# Fitting a minibinder to an Umbelopsis mRNA-decapping enzyme-like protein

A tryptophan sits among the β-strands of this target, an mRNA-decapping enzyme-like protein from Umbelopsis. Together with phenylalanine, valine and isoleucine side chains, it offers a hydrophobic surface, flanked by glutamines and acidic residues, to a helical minibinder of 68 residues. Every structure and binding verdict here comes from computation, and none from experiment.

The target sequence, possibly one domain of the protein: MDLKARKAANLSVLRRHDPSIIDLLDQSSHAVVYCFDQSKAGWAKKGIEGTVFLIKRNVPPHYGIYILNRLSIDNYRLLLTEDLVIELQDEYIIYQTPSDDICCLWLYEVDDRERICKEMIK

The starting binder: RSEKEETFLMLVRIMKLLFEVLADPGDEAARREAIRLAEELMRRLERRGKTGTSIYKITVAIYRPVTQ

Modelled complex:
């Protein structure tokens, strides 16, 4: 399957979940989401892992990431608003959500980590 | 740089230092710096009435074991 056909297929899948999505700007093959568990003083898996896409939407917020979850039907969407704070620390993209949670994104592909983090910040 | 971004980055730094201490418990310099930053972060958030935030609660949670 060529790259244009693959992108169109992925876009079609994503639009079923969020019809405001109009483009896929980047992706990484496998990402894992963790959130900091205060009771354990450590990171715990959120039950989200799969292909991560950098999405463009036709309504604000215009940018986000979307993970098509391999573990369950519940996917993950993080909209990139002005109040989102993000930092790449070692292998992890650490961020604070608008709902005040501290989470991180781990990308299997080393080469994608800095690239995706920079795109999430802009 | 906003207050939210500053406190977030302080927490990220504290987490990194504490990870280094777990890997090398004899690293007294990392331990002392983690304690100093955690106390400073808690003090800033307390003065601003932000003790209900996840940053504060997480900082307290990771600070307690280091001081015991």
């Amino acid at each position: 399957m060529d790259l244009k056909a693959r992108k169109a297929a992925n876009l079609s899948v994503l639009r079923r979940h969020d019809p405001s999505i109009i483009d896929l700007l980047d992706q990484s093959s496998h990402a894992v989401v963790y959130c900091f568990d205060q009771s354990k003083a450590g990171w715990a898996k959120k039950g989200i892992e799969g292909t991560v896409f950098l999405i463009k939407r036709n309504v604000p917020p215009h940018y986000g990431i979307y993970i098509l979850n391999r573990l369950s039907i519940d996917n993950y969407r993080l909209l990139l608003t002005e109040d989102l704070v993000i930092e790449l620390q070692d292998e992890y993209i650490i961020y604070q959500t608008p709902s005040d949670d501290i989470c991180c994104l781990w990308l299997y592909e080393v080469d994608d980590r800095e690239r995706i983090c920079k795109e999430m910040i802009k | 740089r906003s207050e939210k971004e500053e406190t977030f980055l302080m927490l990220v730094r504290i987490m990194k230092l504490l990870f280094e201490v777990l890997a090398d418990p004899g690293d007294e310099a990392a331990r002392r710096e983690a304690i100093r930053l955690a106390e400073e972060l808690m003090r800033r958030l307390e003065r601003r009435g932000k003790t209900g935030t996840s940053i504060y609660k997480i900082t307290v949670a990771i600070y307690r074991p280091v001081t015991q």

On the binder's first helix, Phe8 lies across target strands that include Val85, Ile94 and Ile102, while Met15 meets the target's Phe36 and Trp43. On the third helix, Ile58 rests against target Phe36, Gln38 and Ile102, and Ser54 hydrogen-bonds to target Asp100. Each trial changes the running best, which begins as this binder.

## 1. E20D

What is the predicted binding consequence of E20D? Improvement.

Binder position 20, on the first helix, keeps its negative charge but loses a methylene group. Neither glutamate nor aspartate holds a lasting contact with the target. One turn away, however, binder Lys16 now nestles against its salt-bridge partner, target Asp90, so the benefit may be indirect. E20D is carried forward.

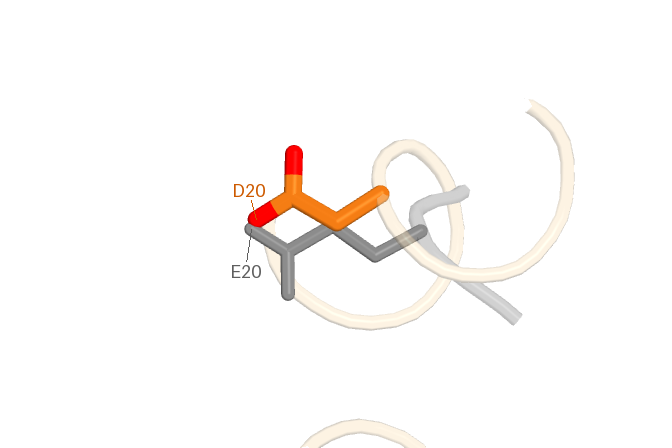
E20D, with the old side chain gray and the new one orange; target residues, blue when shown, are too distant to appear. These views use one predicted model apiece and draw its polar contacts as dashes; some don't hold up in repeat predictions, and the text doesn't count them.

## 2. E6R

True or false: the E6R variant and the running best are predicted to bind about equally? True.

The change reverses a charge on the first helix, where neither Glu6 nor Arg6 engages the target steadily. Binder Lys4 gains a contact with target Val85, to no evident advantage. The running best stays as it is.

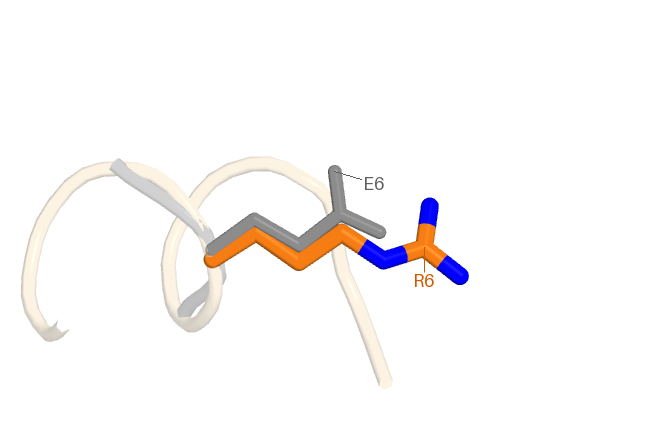
E6R, with no target residue near enough to draw.

## 3. K4Y+M15R

Is predicted binding enhanced by K4Y+M15R? No, it is greatly diminished.

Both changes lie on the first helix. In the running best, Lys4 hydrogen-bonds to the backbone of target Asp83 and touches target Gln96, while Met15 lies against the target's Phe36 and Trp43. The variant cannot be placed reliably, so its contacts are unknown. A charge beside those rings could be costly, but this trial cannot separate the changes. Both are dropped.

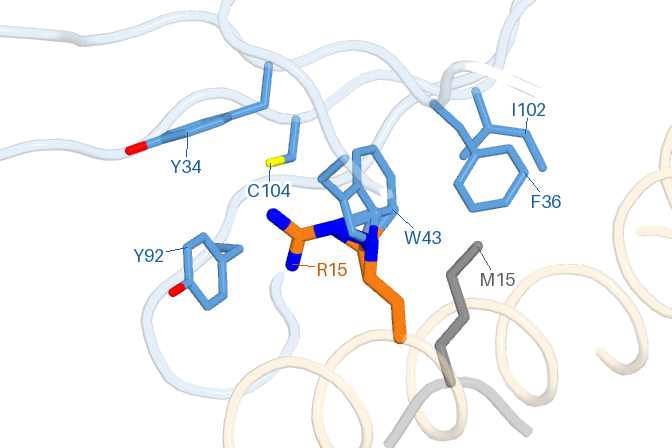
M15R among target residues including Tyr34, Phe36, Trp43 and Ile102.

## 4. A61K

Which word describes the effect of A61K on modelled binding? Decline, and a large one.

Ala61, on the third helix, only grazes target Gln38 and Ala41. Lysine makes fuller contact with Gln38, but the interface shifts. Binder Leu11 and Met15 gain contacts, while the hydrogen bonds from Lys4 to target Asp83 and from the Ser54 backbone to target Asp100 disappear. Binder Glu5 also leaves target Val85. The long side chain may push the binder out of its seat, and alanine stays.

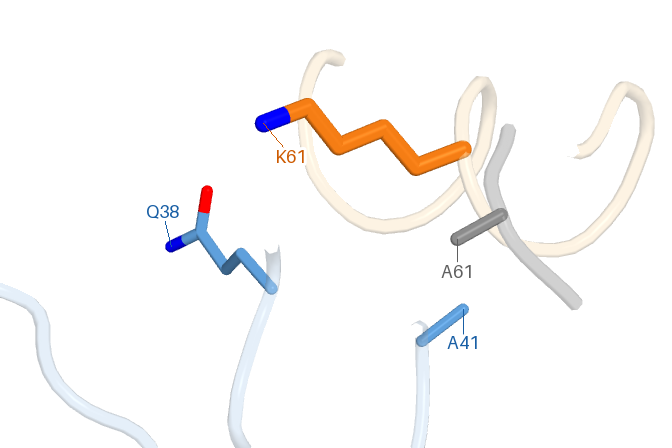
A61K beside target Gln38 and Ala41.

## 5. P65Y

Is it true that P65Y leaves predicted binding about level with the running best? No, the variant is predicted to bind better.

Pro65, on the third helix, has no steady partner, whereas tyrosine reaches target Ala41. Binder Leu18 also meets Ala41, and binder Leu11 and Lys4 meet target Ile102 and Val85, respectively. These gains apparently outweigh losing the Lys16 salt bridge to target Asp90 and the Lys57 contact with target Gln38. Removing a proline may also steady the helix. P65Y joins E20D.

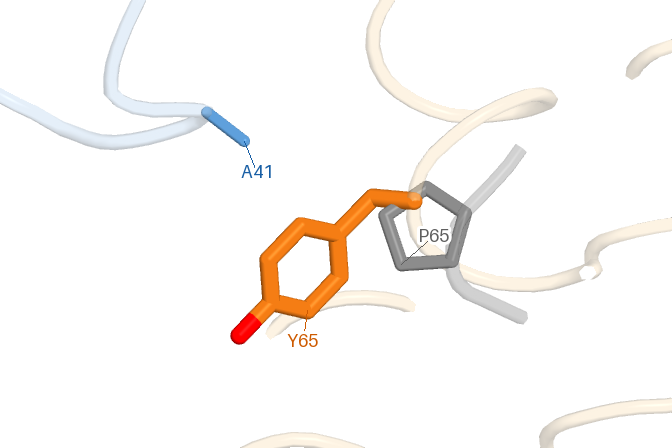
P65Y beside target Ala41.

## 6. E46R

Does E46R enhance computed binding? No, it is essentially unaltered.

Position 46 lies on the binder's second helix, and neither side chain maintains contact with the target. As at position 6, a charge reversal outside the interface seems to matter little. The change is not kept.

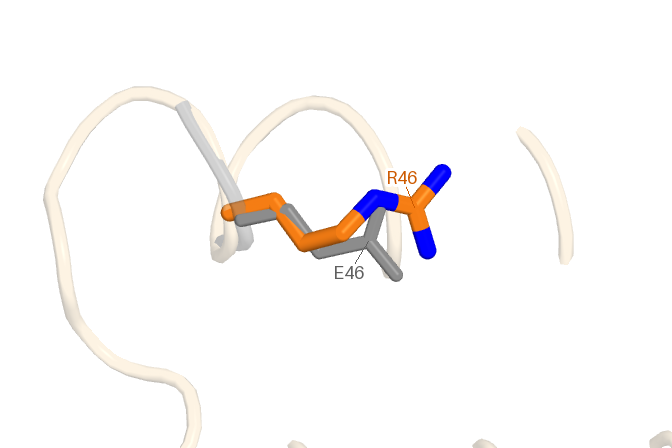
E46R, with no target residue within drawing range.

## 7. K57P

What does K57P do to predicted binding? Decline.

Lys57, on the third helix, now only brushes target Gln38, and proline sits more snugly against it. That contact does not explain the decline. Proline lacks the backbone NH used in helical hydrogen bonding, so it may distort the stretch carrying binder Ser54 and Ile58. Lysine stays.

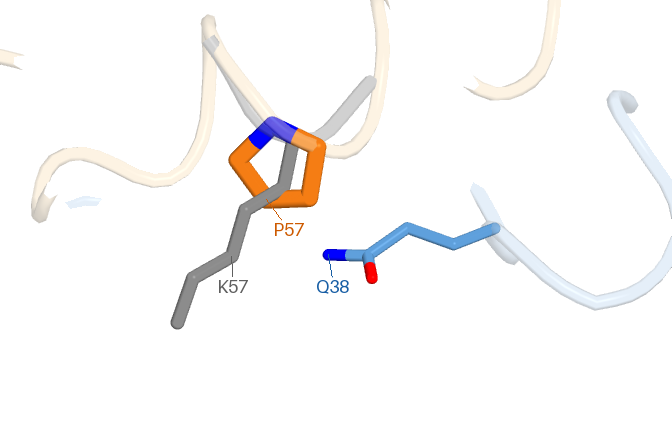
K57P beside target Gln38.

## 8. I58Y

True or false: the I58Y variant is expected to bind about as well as the running best? False; it is expected to bind worse.

On the third helix, tyrosine keeps isoleucine's contacts with target Phe36, Gln38 and Ile102 and adds a hydrogen bond to target Asp101. Meanwhile, binder Val12 loses touch with target Glu87. The larger ring may fit this hydrophobic spot less well, and a new hydrogen bond need not repay that cost. Isoleucine stays.

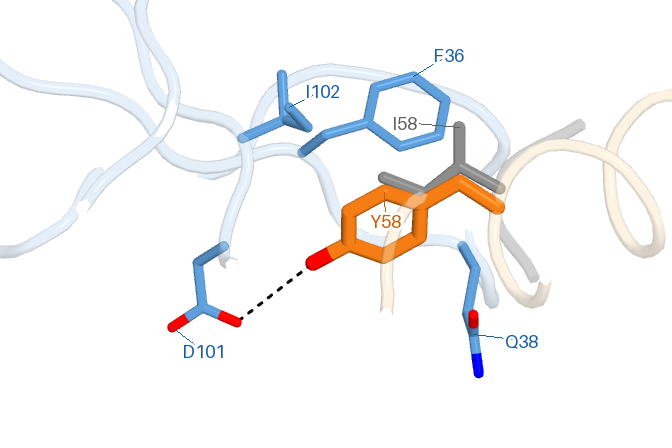
I58Y with target Phe36, Gln38, Asp101 and Ile102.

## 9. L11F+Y65I

Is modelled binding enhanced by L11F+Y65I? No, diminished.

On the first helix, Phe11 touches target Ile102 as leucine does. On the third, Ile65 scarcely reaches target Ala41, the partner of Tyr65. Binder Glu5 parts from target Val85, and binder Leu18 from Ala41. Added bulk at one position or lost reach at the other could be responsible, and neither change is kept.

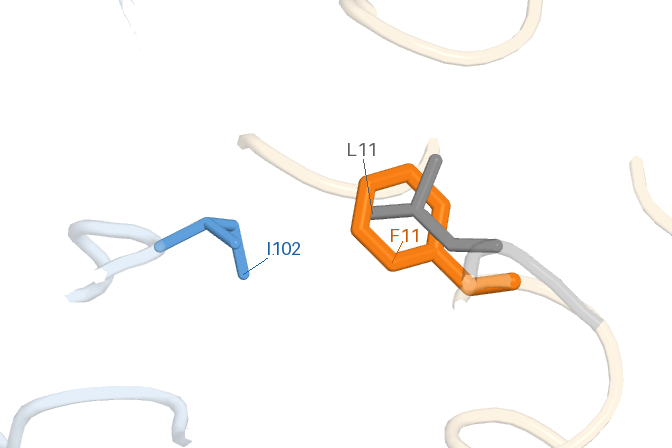
L11F beside target Ile102.

## 10. L18I

What verdict sums up L18I for predicted binding? Decline, by a wide margin.

Leu18, on the first helix, rests against target Ala41, and isoleucine loses that contact. Binder Ser54 gains a hydrogen bond to target Gln38, which binder Lys57 also touches, but this does not compensate. Isoleucine has the same atoms as leucine yet branches nearer the backbone, which probably leaves it the wrong shape to span the gap. The change is rejected.

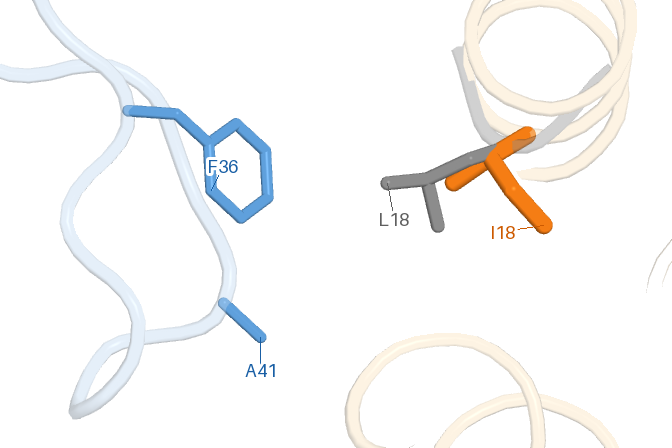
L18I with target Phe36 and Ala41.

## 11. L11F

Is it true that L11F alone roughly matches the running best in computed binding? No, it is predicted to bind far worse.

Position 11 still touches target Ile102, but binder Glu5 and Leu18 again lose target Val85 and Ala41. Phenylalanine alone thus reproduces the losses of trial 9, perhaps by wedging the first helix outward. The contacts do not explain why the pair with Y65I suffers less. Leucine stays.

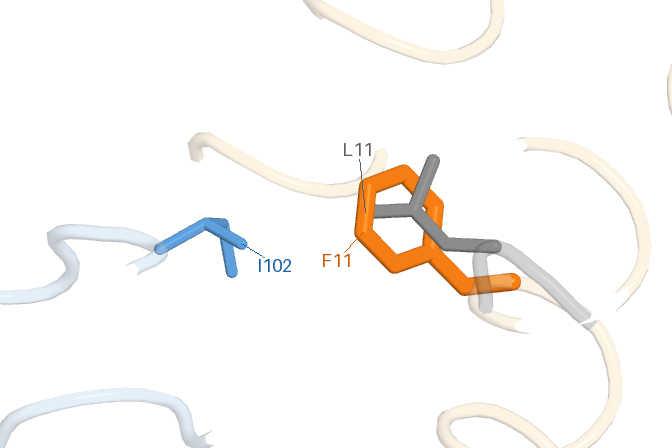
L11F as a single change, beside target Ile102.

## 12. I55V

Does I55V strengthen predicted binding? No, it leaves it much the same.

Ile55, on the third helix, only skims target Gln96 and Ile102, and valine does likewise. With contact so light, one carbon fewer seems to make little difference. The running best is unchanged.

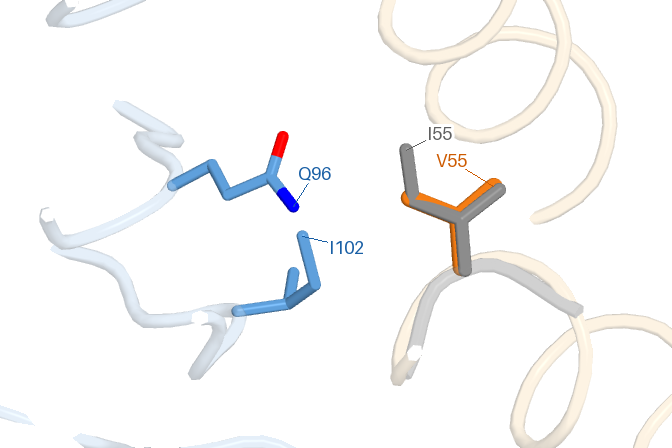
I55V with target Gln96 and Ile102.

## 13. R1M+L18Y

What is the computed binding consequence of R1M+L18Y? Improvement.

Position 1, in the loop at the binder's start, has no lasting target contact either way. Tyr18 preserves leucine's contact with target Ala41 and adds a hydrogen bond to that residue's backbone, while binder Lys57 regains target Gln38. Tyrosine's reach and hydroxyl offer a plausible explanation, although neither change is tested alone. Both are carried forward.

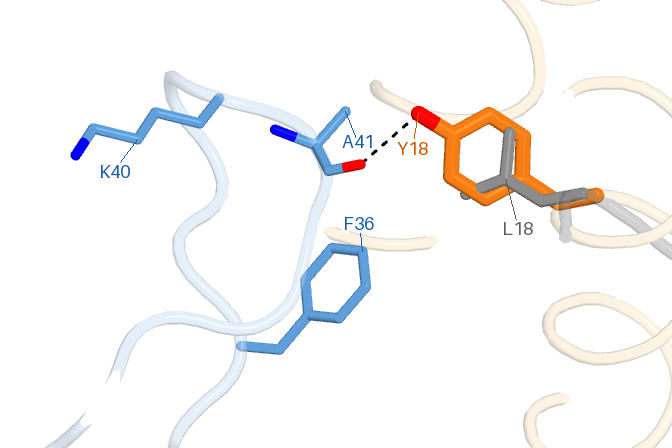
L18Y with target Phe36, Lys40 and Ala41.

## 14. Y18I+A61M

True or false: Y18I+A61M and the running best are about equal in predicted binding? False; the variant is modelled as far worse.

Y18I removes the hydroxyl available to the backbone of target Ala41, and A61M enlarges a residue that only brushes target Gln38. No trustworthy bound arrangement emerges. The result echoes L18I and A61K, but the blame cannot be divided here. Both changes are dropped.

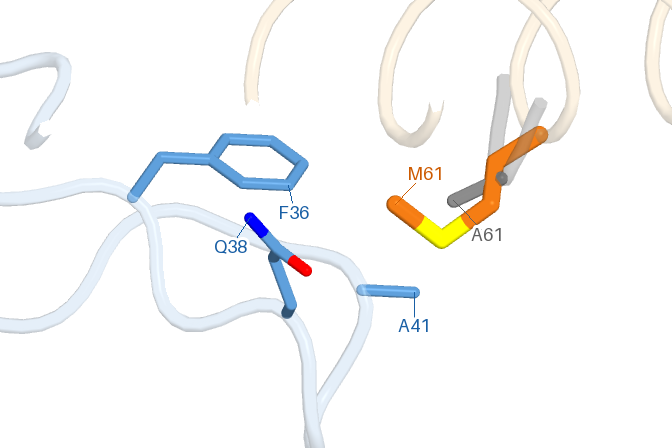
A61M with target Phe36, Gln38 and Ala41.

## 15. E5R

Is expected binding enhanced by E5R? No, essentially unaltered.

On the first helix, arginine keeps glutamate's contact with target Val85, then adds a hydrogen bond to the backbone of target Ile86 and a salt bridge with target Glu87. Such bonds compete with water and restrain a flexible side chain, which may cancel their benefit. Glu5 stays.

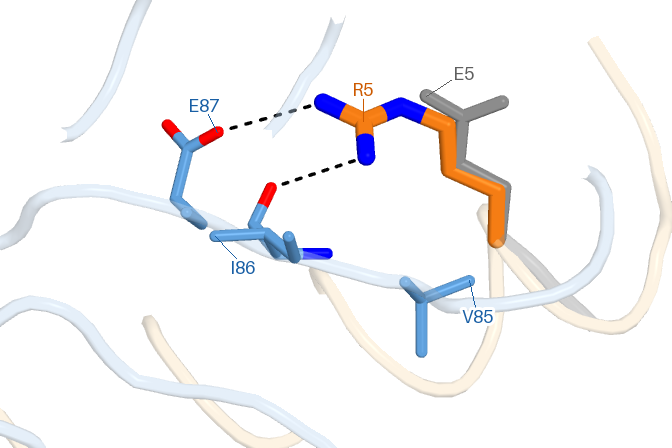
E5R with target Val85, Ile86 and Glu87.

## 16. M15R

Which word captures the predicted effect of M15R alone on binding? Decline, a steep one.

Methionine lays a flexible, nonpolar chain against target Phe36 and Trp43. With arginine there, the binder has no reliable placement, plausibly because burying a charge on this hydrophobic patch is expensive. M15R could therefore account for trial 3, though the effect of K4Y remains unknown. Methionine stays.

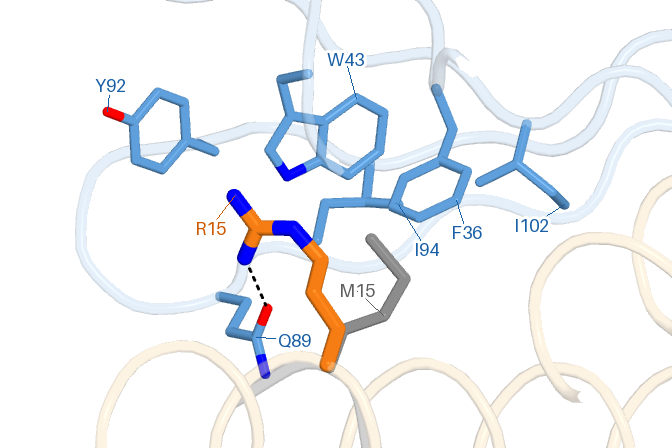
M15R among target residues including Phe36, Trp43, Ile94 and Ile102.

## 17. M15S+K16L

Is it true that M15S+K16L is predicted to bind about as well as the running best? No, it fares far worse.

Serine is probably too short and polar to cover target Phe36 and Trp43 as Met15 does. Leucine replaces Lys16, which lies against target Gln89, removing a positive charge near target Asp90. The modelled complex is too uncertain to show new contacts, and neither change is isolated. Both are dropped.

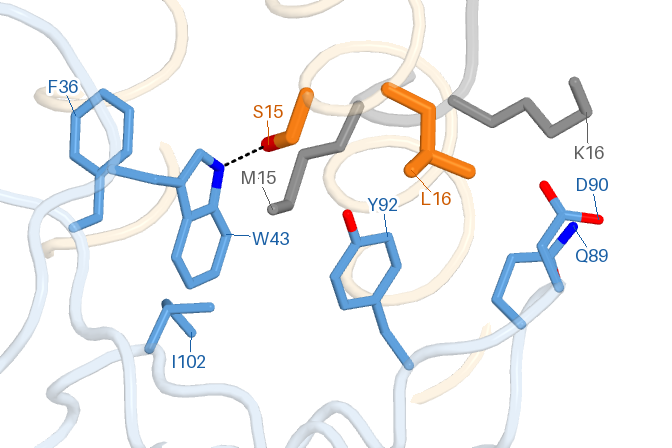
M15S+K16L among target residues including Phe36, Trp43, Gln89 and Asp90.

## What this target wants

The overall best carries R1M+L18Y+E20D+P65Y. It has a confidently modelled interface and is predicted to bind far better than the start.

Its sequence: MSEKEETFLMLVRIMKLYFDVLADPGDEAARREAIRLAEELMRRLERRGKTGTSIYKITVAIYRYVTQ

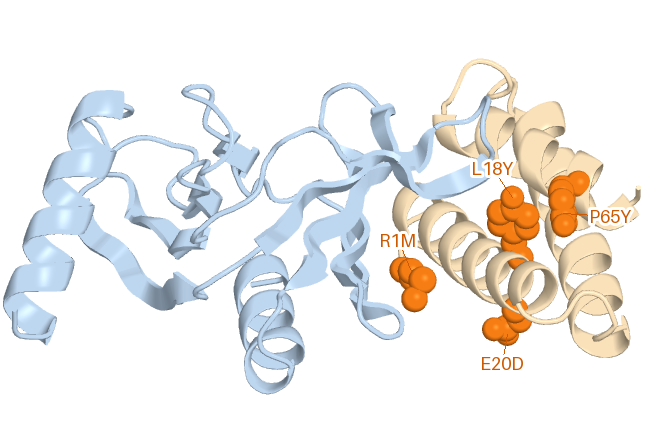
The final complex, with the target pale blue, the binder pale orange and side chains that differ from the start as orange spheres.

The predictions favor a hydrophobic face on the binder's first helix. Phe8 and Val12 cover the strands around target Ile94, Leu11 meets target Ile102, and Met15 and Phe19 meet target Trp43. From the third helix, Ile58 covers target Phe36 and Ile102. Around this core, binder Lys4, Tyr18 and Ser54 hydrogen-bond to the target backbone at Asp83, Ala41 and Asp100, respectively. Binder Phe8, Val12, Phe19 and Ser54 are never changed, so their importance rests on contacts alone.

Among the side chains tried, the predictions favor leucine at binder position 11, nonpolar methionine at 15, far-reaching tyrosine at 18, isoleucine at 58 and small alanine at 61. They also favor Asp20 and Tyr65, though neither is a steady contact in the final model. They disfavor a charge at 15, aromatic bulk at 11 or 58, isoleucine at 18, proline at 57 and probably long side chains at 61. Charge reversals at 5, 6 and 46 bring no clear predicted gain, so preserving the hydrophobic fit appears to matter more than adding polar contacts.